# Reading the interface between a minibinder and DinB

The target is the bacterial damage-inducible protein DinB, possibly just one domain of it: MARYNLWMNDKLYALVGKLDDAERKRDRGAFFRSIHGTLNHLLLADRRWMGRFTGDEERFAVRDASGRAIEITSLSQELYADFDDLSRERARTDADILAWVHQIDEQALSGDLTFTRGARC

The starting binder has 68 residues: GKTFRVTPRSFLSRPRPALPFIKDTDDPEEIFRIVEAVAFAMDYNTVRPDDDDDEEVTPEDLEDILLN

Computed backbone of the complex, before any changes:
């Protein structure tokens, strides 16, 4: 299953990489505005889930250039303005997901996280 | 309040239904539509409502779950 994640992201980023930066960042009126904004969102979501699943939210915190954890206030918040930086962090996160899958067992795979709106259960 | 379920298995299986959307193309408009379709599939395949009122997961629900 983690191989599908890596393969999907490789294909998606290769496809997007065909575009120049202006085209990736063009505001298309979508929920996340642009192609680049949408890819930032997908990375944000994955890192948030990895922090929750591993219990190591510090490891998966989004950080600025100084290493300071960035407060995430919006799903559309830009993590990385530079497509190469975004791509690099996407790849790092996919490798972390794959490594995590090698460490967990069937019980962990089936463990529920239940959320009530505005609170974590 | 609305209740949602997520498991490592549901998280890891998200890409499977999204992969058919990814077609090789050079057209920027088509690339955008593909990216948007994948993002929608990934967000909504991870989180499922746990209540019985059949409400869809909204962007506001995702924001609350992911930010809190």
């Amino acid at each position: 299953m983690a191989r599908y994640n890596l393969w999907m992201n490789d294909k998606l980023y290769a496809l997007v990489g065909k575009l120049d930066d202006a085209e990736r960042k063009r505001d298309r009126g979508a929920f996340f505005r642009s192609i680049h904004g949408t890819l930032n969102h997908l990375l944000l979501a994955d890192r948030r889930w990895m922090g929750r699943f591993t219990g190591d939210e510090e490891r998966f915190a989004v950080r600025d250039a100084s290493g300071r954890a960035i407060e995430i206030t919006s799903l559309s918040q830009e993590l990385y303005a530079d497509f190469d930086d975004l791509s690099r962090e996407r790849a790092r996160t996919d490798a972390d997901i794959l490594a995590w899958v090698h460490q967990i067992d069937e019980q962990a795979l089936s463990g529920d996280l239940t959320f009530t709106r505005g609170a974590r259960c | 309040g609305k209740t949602f379920r997520v498991t490592p298995r549901s998280f890891l299986s998200r890409p499977r239904p999204a992969l058919p959307f990814i077609k090789d193309t050079d057209d920027p408009e088509e690339i955008f539509r593909i990216v948007e379709a994948v993002a929608f599939a990934m967000d909504y395949n991870t989180v499922r409502p746990d209540d019985d009122d059949d409400e869809e997961v909204t962007p506001e629900d995702l924001e609350d779950i992911l930010l809190n």

The site is mostly helical, with a short strand at target residues 113 to 116. The binder pairs a strand with it and lays three helices over the surrounding surface. Every structure and outcome here reflects a computer's prediction of the interface rather than a lab measurement. Each round modifies the best design so far, called the template.

## Along the three helices

Round 1 changes Lys2 to Arg, Leu12 to Met and Pro15 to Ala. On the target, Lys2 pairs backbones with Arg117, Leu12 touches Met1, Ala2, Trp100 and Val101, and Pro15 meets Tyr4, Asn5 and Met8. In silico, affinity improves, making this the template. Arg2 and Ala15 keep those contacts, while Met12 trades the target's first residues for Leu109. Removing proline may relax the first helix, though the replacements share the credit.

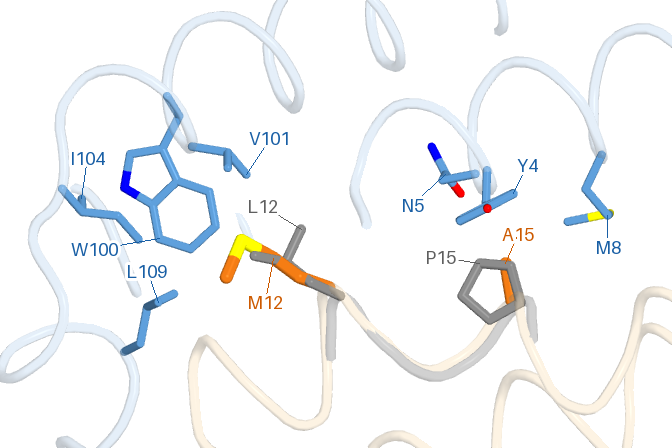
Leu12 to Met and Pro15 to Ala near target Tyr4, Met8 and Trp100, with old side chains gray, new ones orange and target residues blue. Each close-up shows one of several predicted models, with close polar atoms joined by dashes; only those that persist from model to model count as bonds in the text.

Round 2 changes Phe32 to Ala, Pro59 to Met and Glu60 to Asp. Phe32 lies against target Arg28, Ala30 and Ile35, Pro59 meets Phe31, and Glu60 grazes Arg117. The modeled complex suggests tighter binding, and all three carry forward. Ala32 gives up only target Ala30, and the others keep their partners. A large ring seems unnecessary here, but the contacts don't explain the gain.

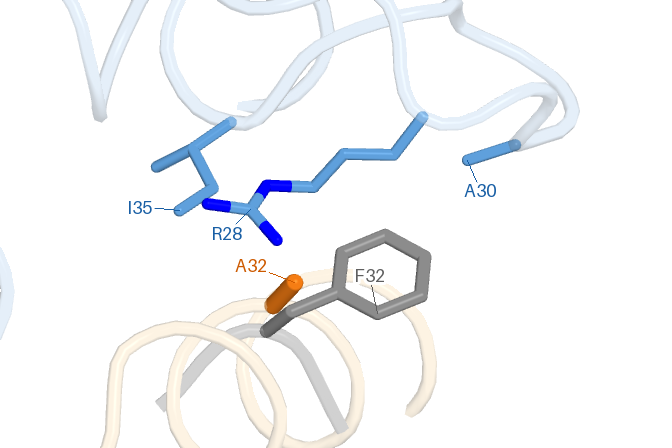
Phe32 to Ala beside target Arg28, Ala30 and Ile35.

Round 3 tries Ala32 to Lys and Glu36 to Met. Ala32 touches target Arg28 and Ile35, and Glu36 hydrogen-bonds to the backbone of target Phe31. The target is predicted to be bound less well than by the template. Lys32 brings positive charge near Arg28, and Met36 exchanges the hydrogen bond for contact with target Ala30. Either could be costly.

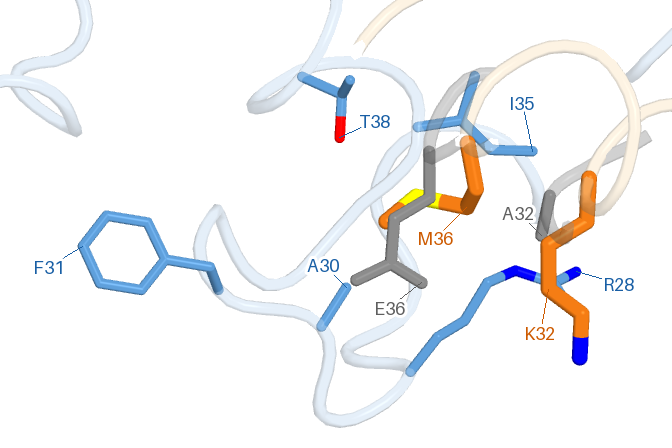
Ala32 to Lys and Glu36 to Met near target Arg28, Ala30 and Phe31.

Round 4 changes only Met42 to Val, at a position touching target Met8 and Leu42. Computed affinity rises, and this becomes the template. Valine keeps both partners, so a compact hydrophobic side chain may fill the space with less flexibility to surrender on binding.

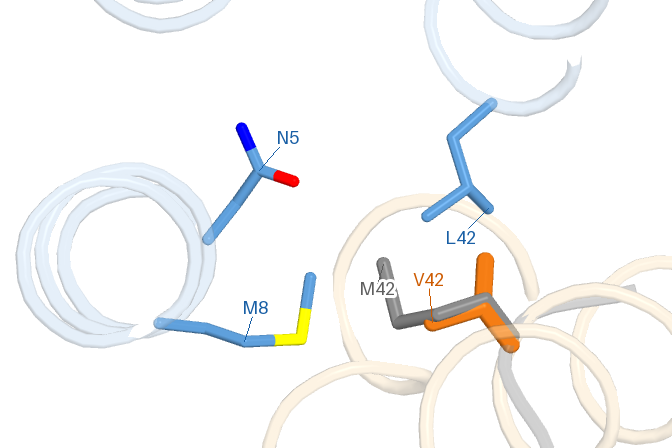
Met42 to Val beside target Met8 and Leu42.

## The aromatic pocket and the second helix

Round 5 combines Phe11 to Trp, Glu63 to Lys and Ile65 to Ser. Phe11 sits among target Asp46, Trp49, Met50, Phe53, Ile97 and Trp100. Glu63 touches target Leu75, and Ile65 covers Trp49 and Phe115. The model suggests much looser binding than the template's. All three keep their partners, so contacts alone don't explain it. Tryptophan may crowd the pocket, and serine offers the target's rings little hydrophobic surface.

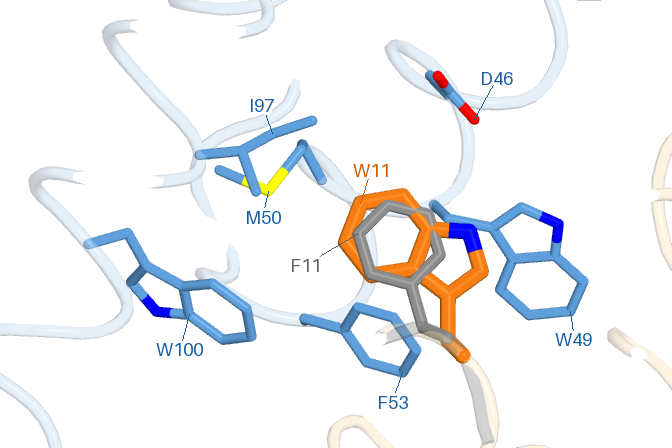
Phe11 to Trp among target Trp49, Met50, Phe53 and Trp100.

Round 6 changes Val42 to Gln and Asp43 to Asn. Val42 touches target Met8 and Leu42, while Asp43 hydrogen-bonds to His41. Following these replacements, binding is expected to weaken. Asn43 preserves the bond, but Gln42 loses Met8. A polar amide probably suits this greasy spot poorly, although the lost charge at 43 could also matter.

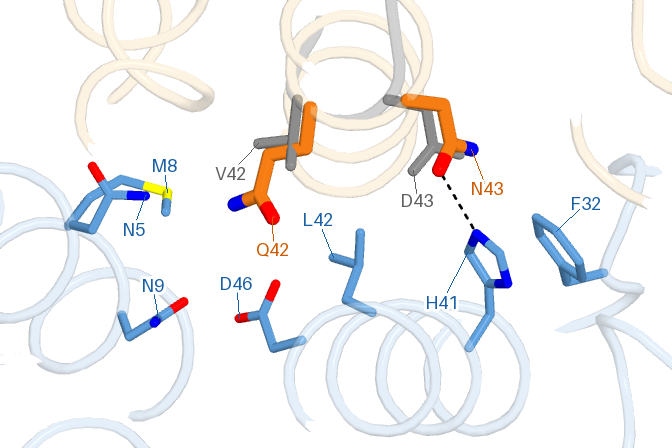
Val42 to Gln and Asp43 to Asn near target Met8, His41 and Leu42.

Round 7 brings Val6 to Glu, Leu19 to Trp and Ala32 to Ile. Val6 pairs backbones with target Leu113 and nestles against Trp49, Phe53 and Phe115. Leu19 touches target Tyr4, Trp7 and Met8, and Ala32 meets Arg28 and Ile35. In silico, affinity falls far below the template's. Glu6 loses the backbone pairing and Phe115, Trp19 loses Trp7, and Ile32 adds target Ala30 and Ser34. Burying a charge among aromatic rings is the likeliest problem.

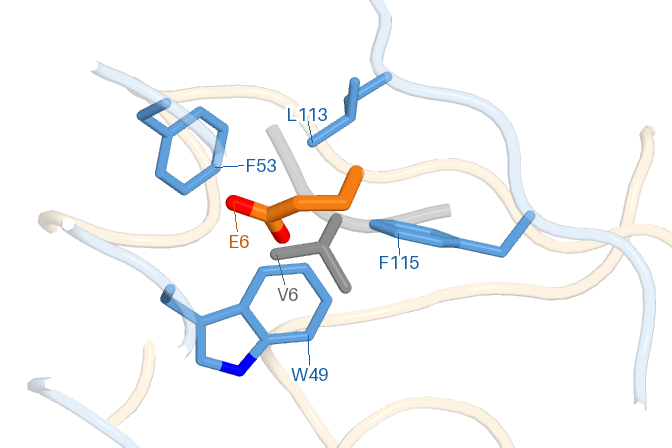
Val6 to Glu beside target Trp49, Phe53, Leu113 and Phe115.

Round 8 tries Val35 to Phe and Ala39 to Asp. Val35 contacts target Leu12, Ile35 and Thr38, and Ala39 rests on Leu42. The modeled complex points to looser binding. Phe35 additionally reaches target Val16 and Leu39, while Asp39 leaves Leu42 and hydrogen-bonds to His41. Crowding or a partly buried charge may outweigh these new contacts.

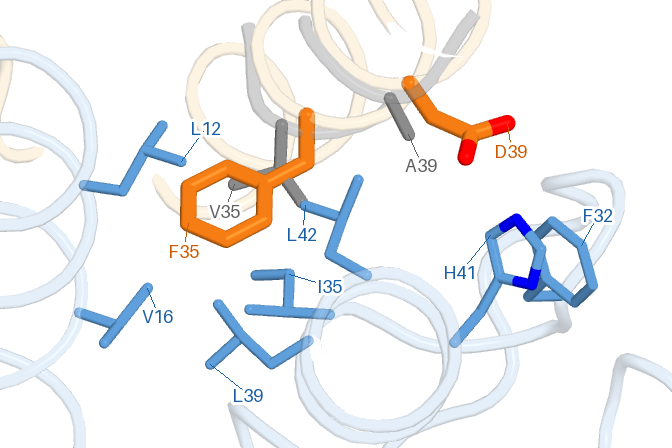
Val35 to Phe and Ala39 to Asp near target Leu12, Ile35, His41 and Leu42.

## Around the rim

Round 9 changes Leu19 to Gln, Glu29 to Phe and Glu36 to Gln. Leu19 covers target Tyr4, Trp7 and Met8, while the glutamates only skim the loop around Arg28 to Phe31. The variant is predicted to hold the target less well. Gln19 hydrogen-bonds to Tyr4 but leaves Trp7 and Met8. Phe29 remains peripheral, and Gln36 touches target Ala30. The new bond may not repay the lost hydrophobic cover.

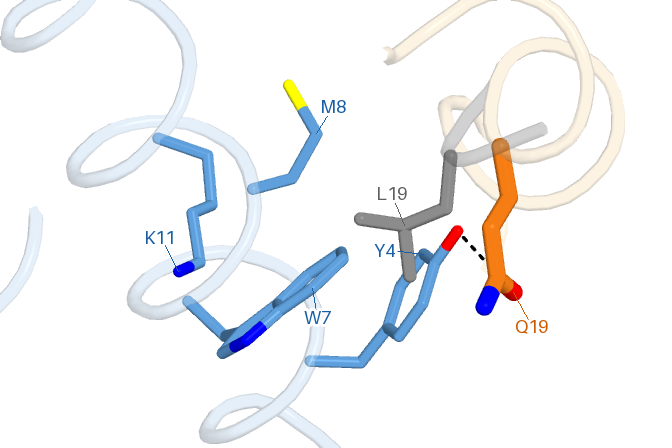
Leu19 to Gln beside target Tyr4, Trp7 and Met8.

Round 10 pairs Thr7 to His with Leu66 to Phe. Thr7 touches target Asp112, and Leu66 fits among Ala45, Arg48, Trp49 and Leu75. Computed affinity declines relative to the template. His7 gains a hydrogen bond to Asp112, while Phe66 picks up target Leu44 and Ile72 but loses Trp49. The rigid ring may fit this hollow less well than leucine.

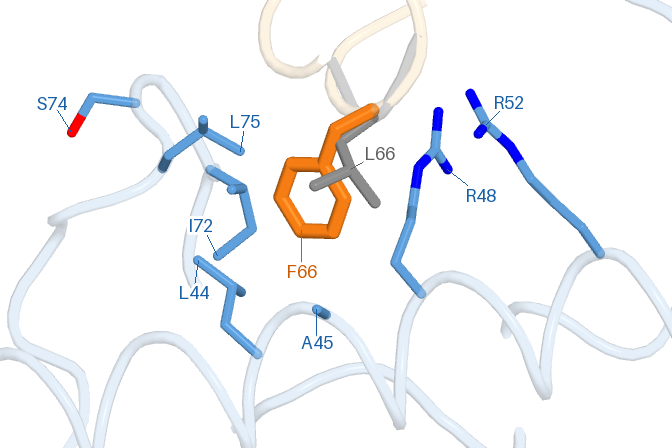
Leu66 to Phe among target Leu44, Ala45, Arg48, Ile72 and Leu75.

Round 11 changes Ile31 to Thr and Asn68 to Val. Ile31 contacts target Leu15, Val16 and Leu19, and Asn68 only brushes nearby arginines. The model suggests essentially unchanged binding, so the template stays. Thr31 keeps those partners and adds target Ile35, and Val68 makes a backbone hydrogen bond to Arg48. Threonine's branched shape may stand in for isoleucine.

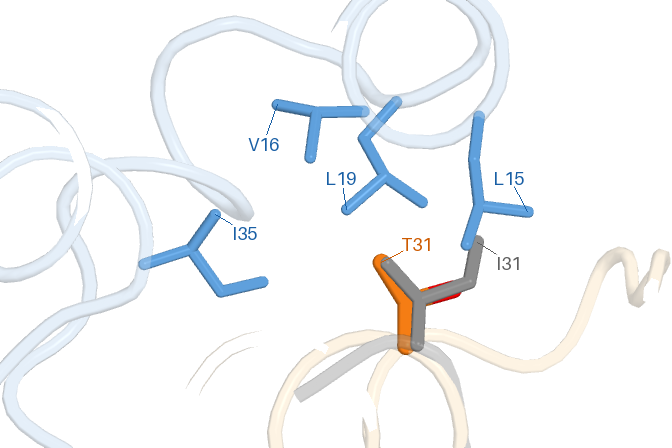
Ile31 to Thr beside target Leu15, Val16, Leu19 and Ile35.

Round 12 tries Ala39 to Gly and Phe40 to Asn, residues touching target Leu42 and Phe31, respectively. The target is expected to be bound about as well as before, and the template is kept. Gly39 hardly reaches Leu42 and Asn40 has no consistent partner, suggesting that neither original contact contributes much.

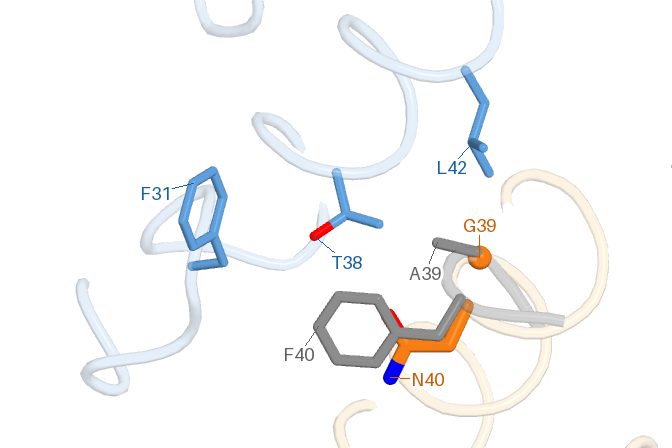
Ala39 to Gly and Phe40 to Asn near target Phe31, Thr38 and Leu42.

## Hydrophobic patches and nearby loops

Round 13 changes Ile31 to Asp and Glu63 to Phe. Ile31 lies on target Leu15, Val16 and Leu19, and Glu63 on Leu75. In silico, affinity drops. Phe63 adds target Phe31, but Asp31 retains only Leu15, and the binder's adjoining loop loses a salt bridge and a hydrogen bond to target Lys18. This patch seems to accept threonine more readily than a full charge.

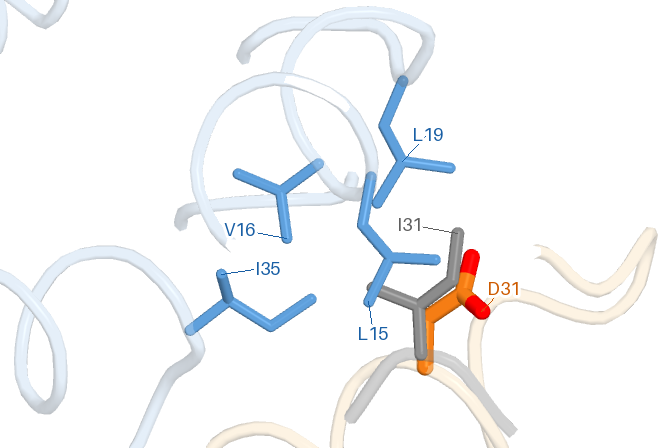
Ile31 to Asp beside target Leu15, Val16 and Leu19.

Round 14 combines Arg2 to Leu, Glu63 to Asp and Leu66 to Ser. Arg2 pairs backbones with target Arg117, Glu63 touches Leu75, and Leu66 fills the hollow beside Ala45, Arg48 and Trp49. The modeled complex indicates much looser binding. Leu2 and Asp63 preserve their contacts. Ser66 keeps its backbone hydrogen bonds but otherwise touches only Leu75, so the emptied hollow is the probable cause.

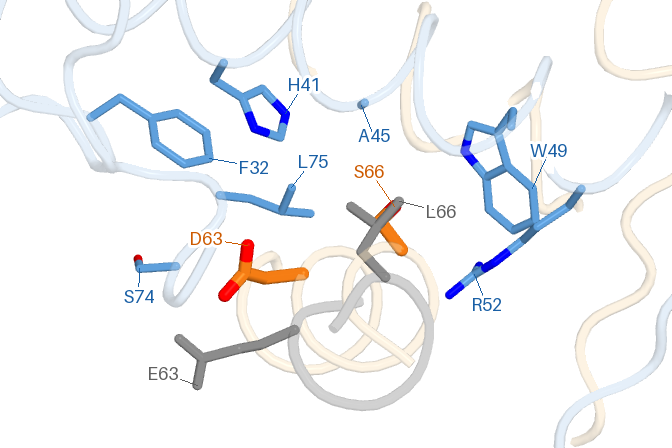
Leu66 to Ser and Glu63 to Asp near target Ala45, Trp49 and Leu75.

Round 15 brings Thr7 to Lys, Leu19 to Lys and Glu36 to Tyr. Thr7 touches target Asp112, Leu19 covers Tyr4, Trp7 and Met8, and Glu36 grazes Ala30 and Phe31. Binding is predicted to be weaker than the template's. Lys7 forms a salt bridge with Asp112, and Tyr36 reaches target Arg28, Ala30 and Thr38. However, Lys19 keeps only Tyr4, and binder Phe11 loses Met50 and Trp100. Those hydrophobic losses may dominate.

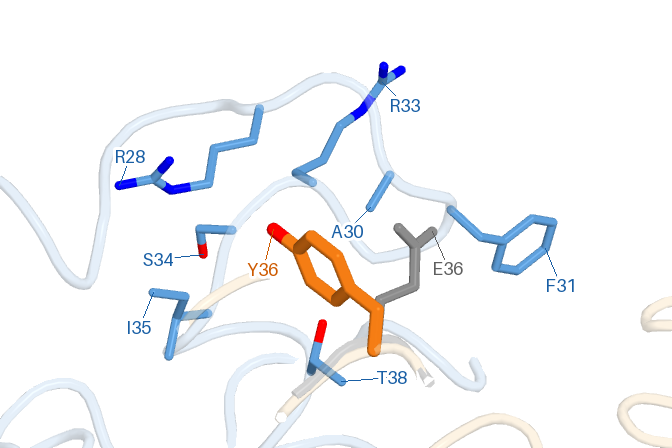
Glu36 to Tyr near target Arg28, Ala30 and Thr38.

Round 16 changes Leu19 to Met and Asp64 to Gln. Leu19 contacts target Tyr4, Trp7 and Met8, while Asp64 touches Arg117 and hydrogen-bonds to the Gly118 backbone. Computed affinity improves, giving a new template. Met19 touches only Trp7, and Gln64 keeps Arg117 without the hydrogen bond. Methionine may sit well against tryptophan's ring, but the sparser contacts leave the gain unexplained.

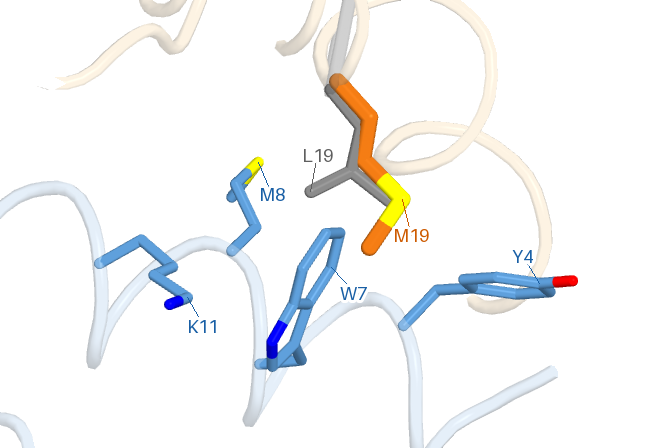
Leu19 to Met near target Tyr4, Trp7 and Met8.

Round 17 tries Thr3 to Ser, Phe11 to Lys and Ser13 to Leu. Thr3 skims the target strand, Phe11 occupies the aromatic pocket, and Ser13 grazes target Met1. The model suggests far looser binding. Lys11 leaves the pocket for target Ser110 and Asp112, Ser3 hydrogen-bonds to Thr116, and Leu13 meets the target's first few residues. The first helix appears to shift, plausibly because lysine cannot replace the buried ring.

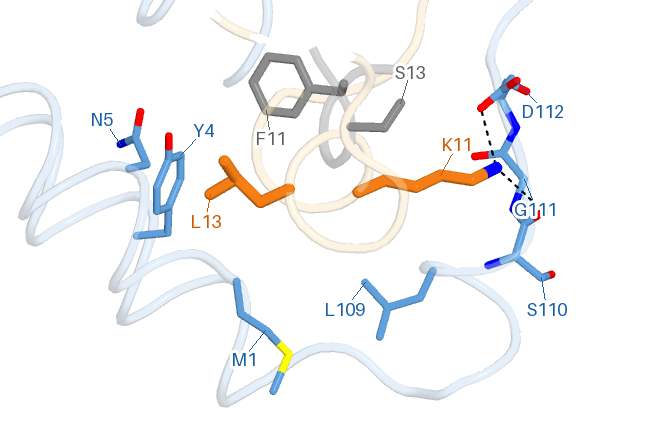
Phe11 to Lys and Ser13 to Leu near target Met1, Tyr4, Ser110 and Asp112, with the old binder overlaid on the new pose.

## The whole interface

The best design comes from round 16, with a confidently modeled interface and far better predicted binding than the start. It carries Arg2, Met12, Ala15, Met19, Ala32, Val42, Met59, Asp60 and Gln64: GRTFRVTPRSFMSRARPAMPFIKDTDDPEEIARIVEAVAFAVDYNTVRPDDDDDEEVTMDDLEQILLN

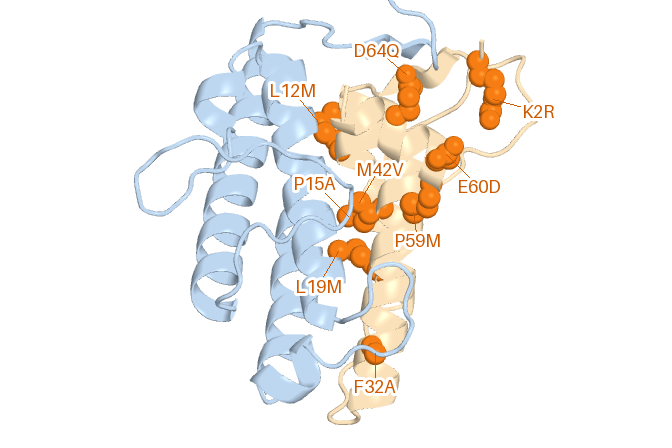
The final complex, with the target pale blue, the binder pale orange and side chains that differ from the start as orange spheres.

The predictions favor well-fitted hydrophobic anchors: binder Phe11 in the pocket lined by target Trp49, Phe53 and Trp100, Val6 on the paired strand, and Leu66 beside target Ala45 and Trp49. Binder Ile65 and Val35 also look worth keeping. These assignments are inferences, since the replacements came in groups. The cleanest evidence is for valine over methionine at binder position 42.

Elsewhere on the binder, the models favor alanine at 15 and 32, methionine at 12 and 19, and an uncharged, branched side chain at 31. Around these, the best design retains salt bridges to target Lys18, Asp46, Asp112 and Arg117.

The predictions argue against charges at binder positions 6, 11, 19, 31 and 39, larger rings at 11, 35 and 66, and polar side chains at 42, 65 and 66. For this target, they favor keeping the hydrophobic pockets snugly filled over adding hydrogen bonds around the rim.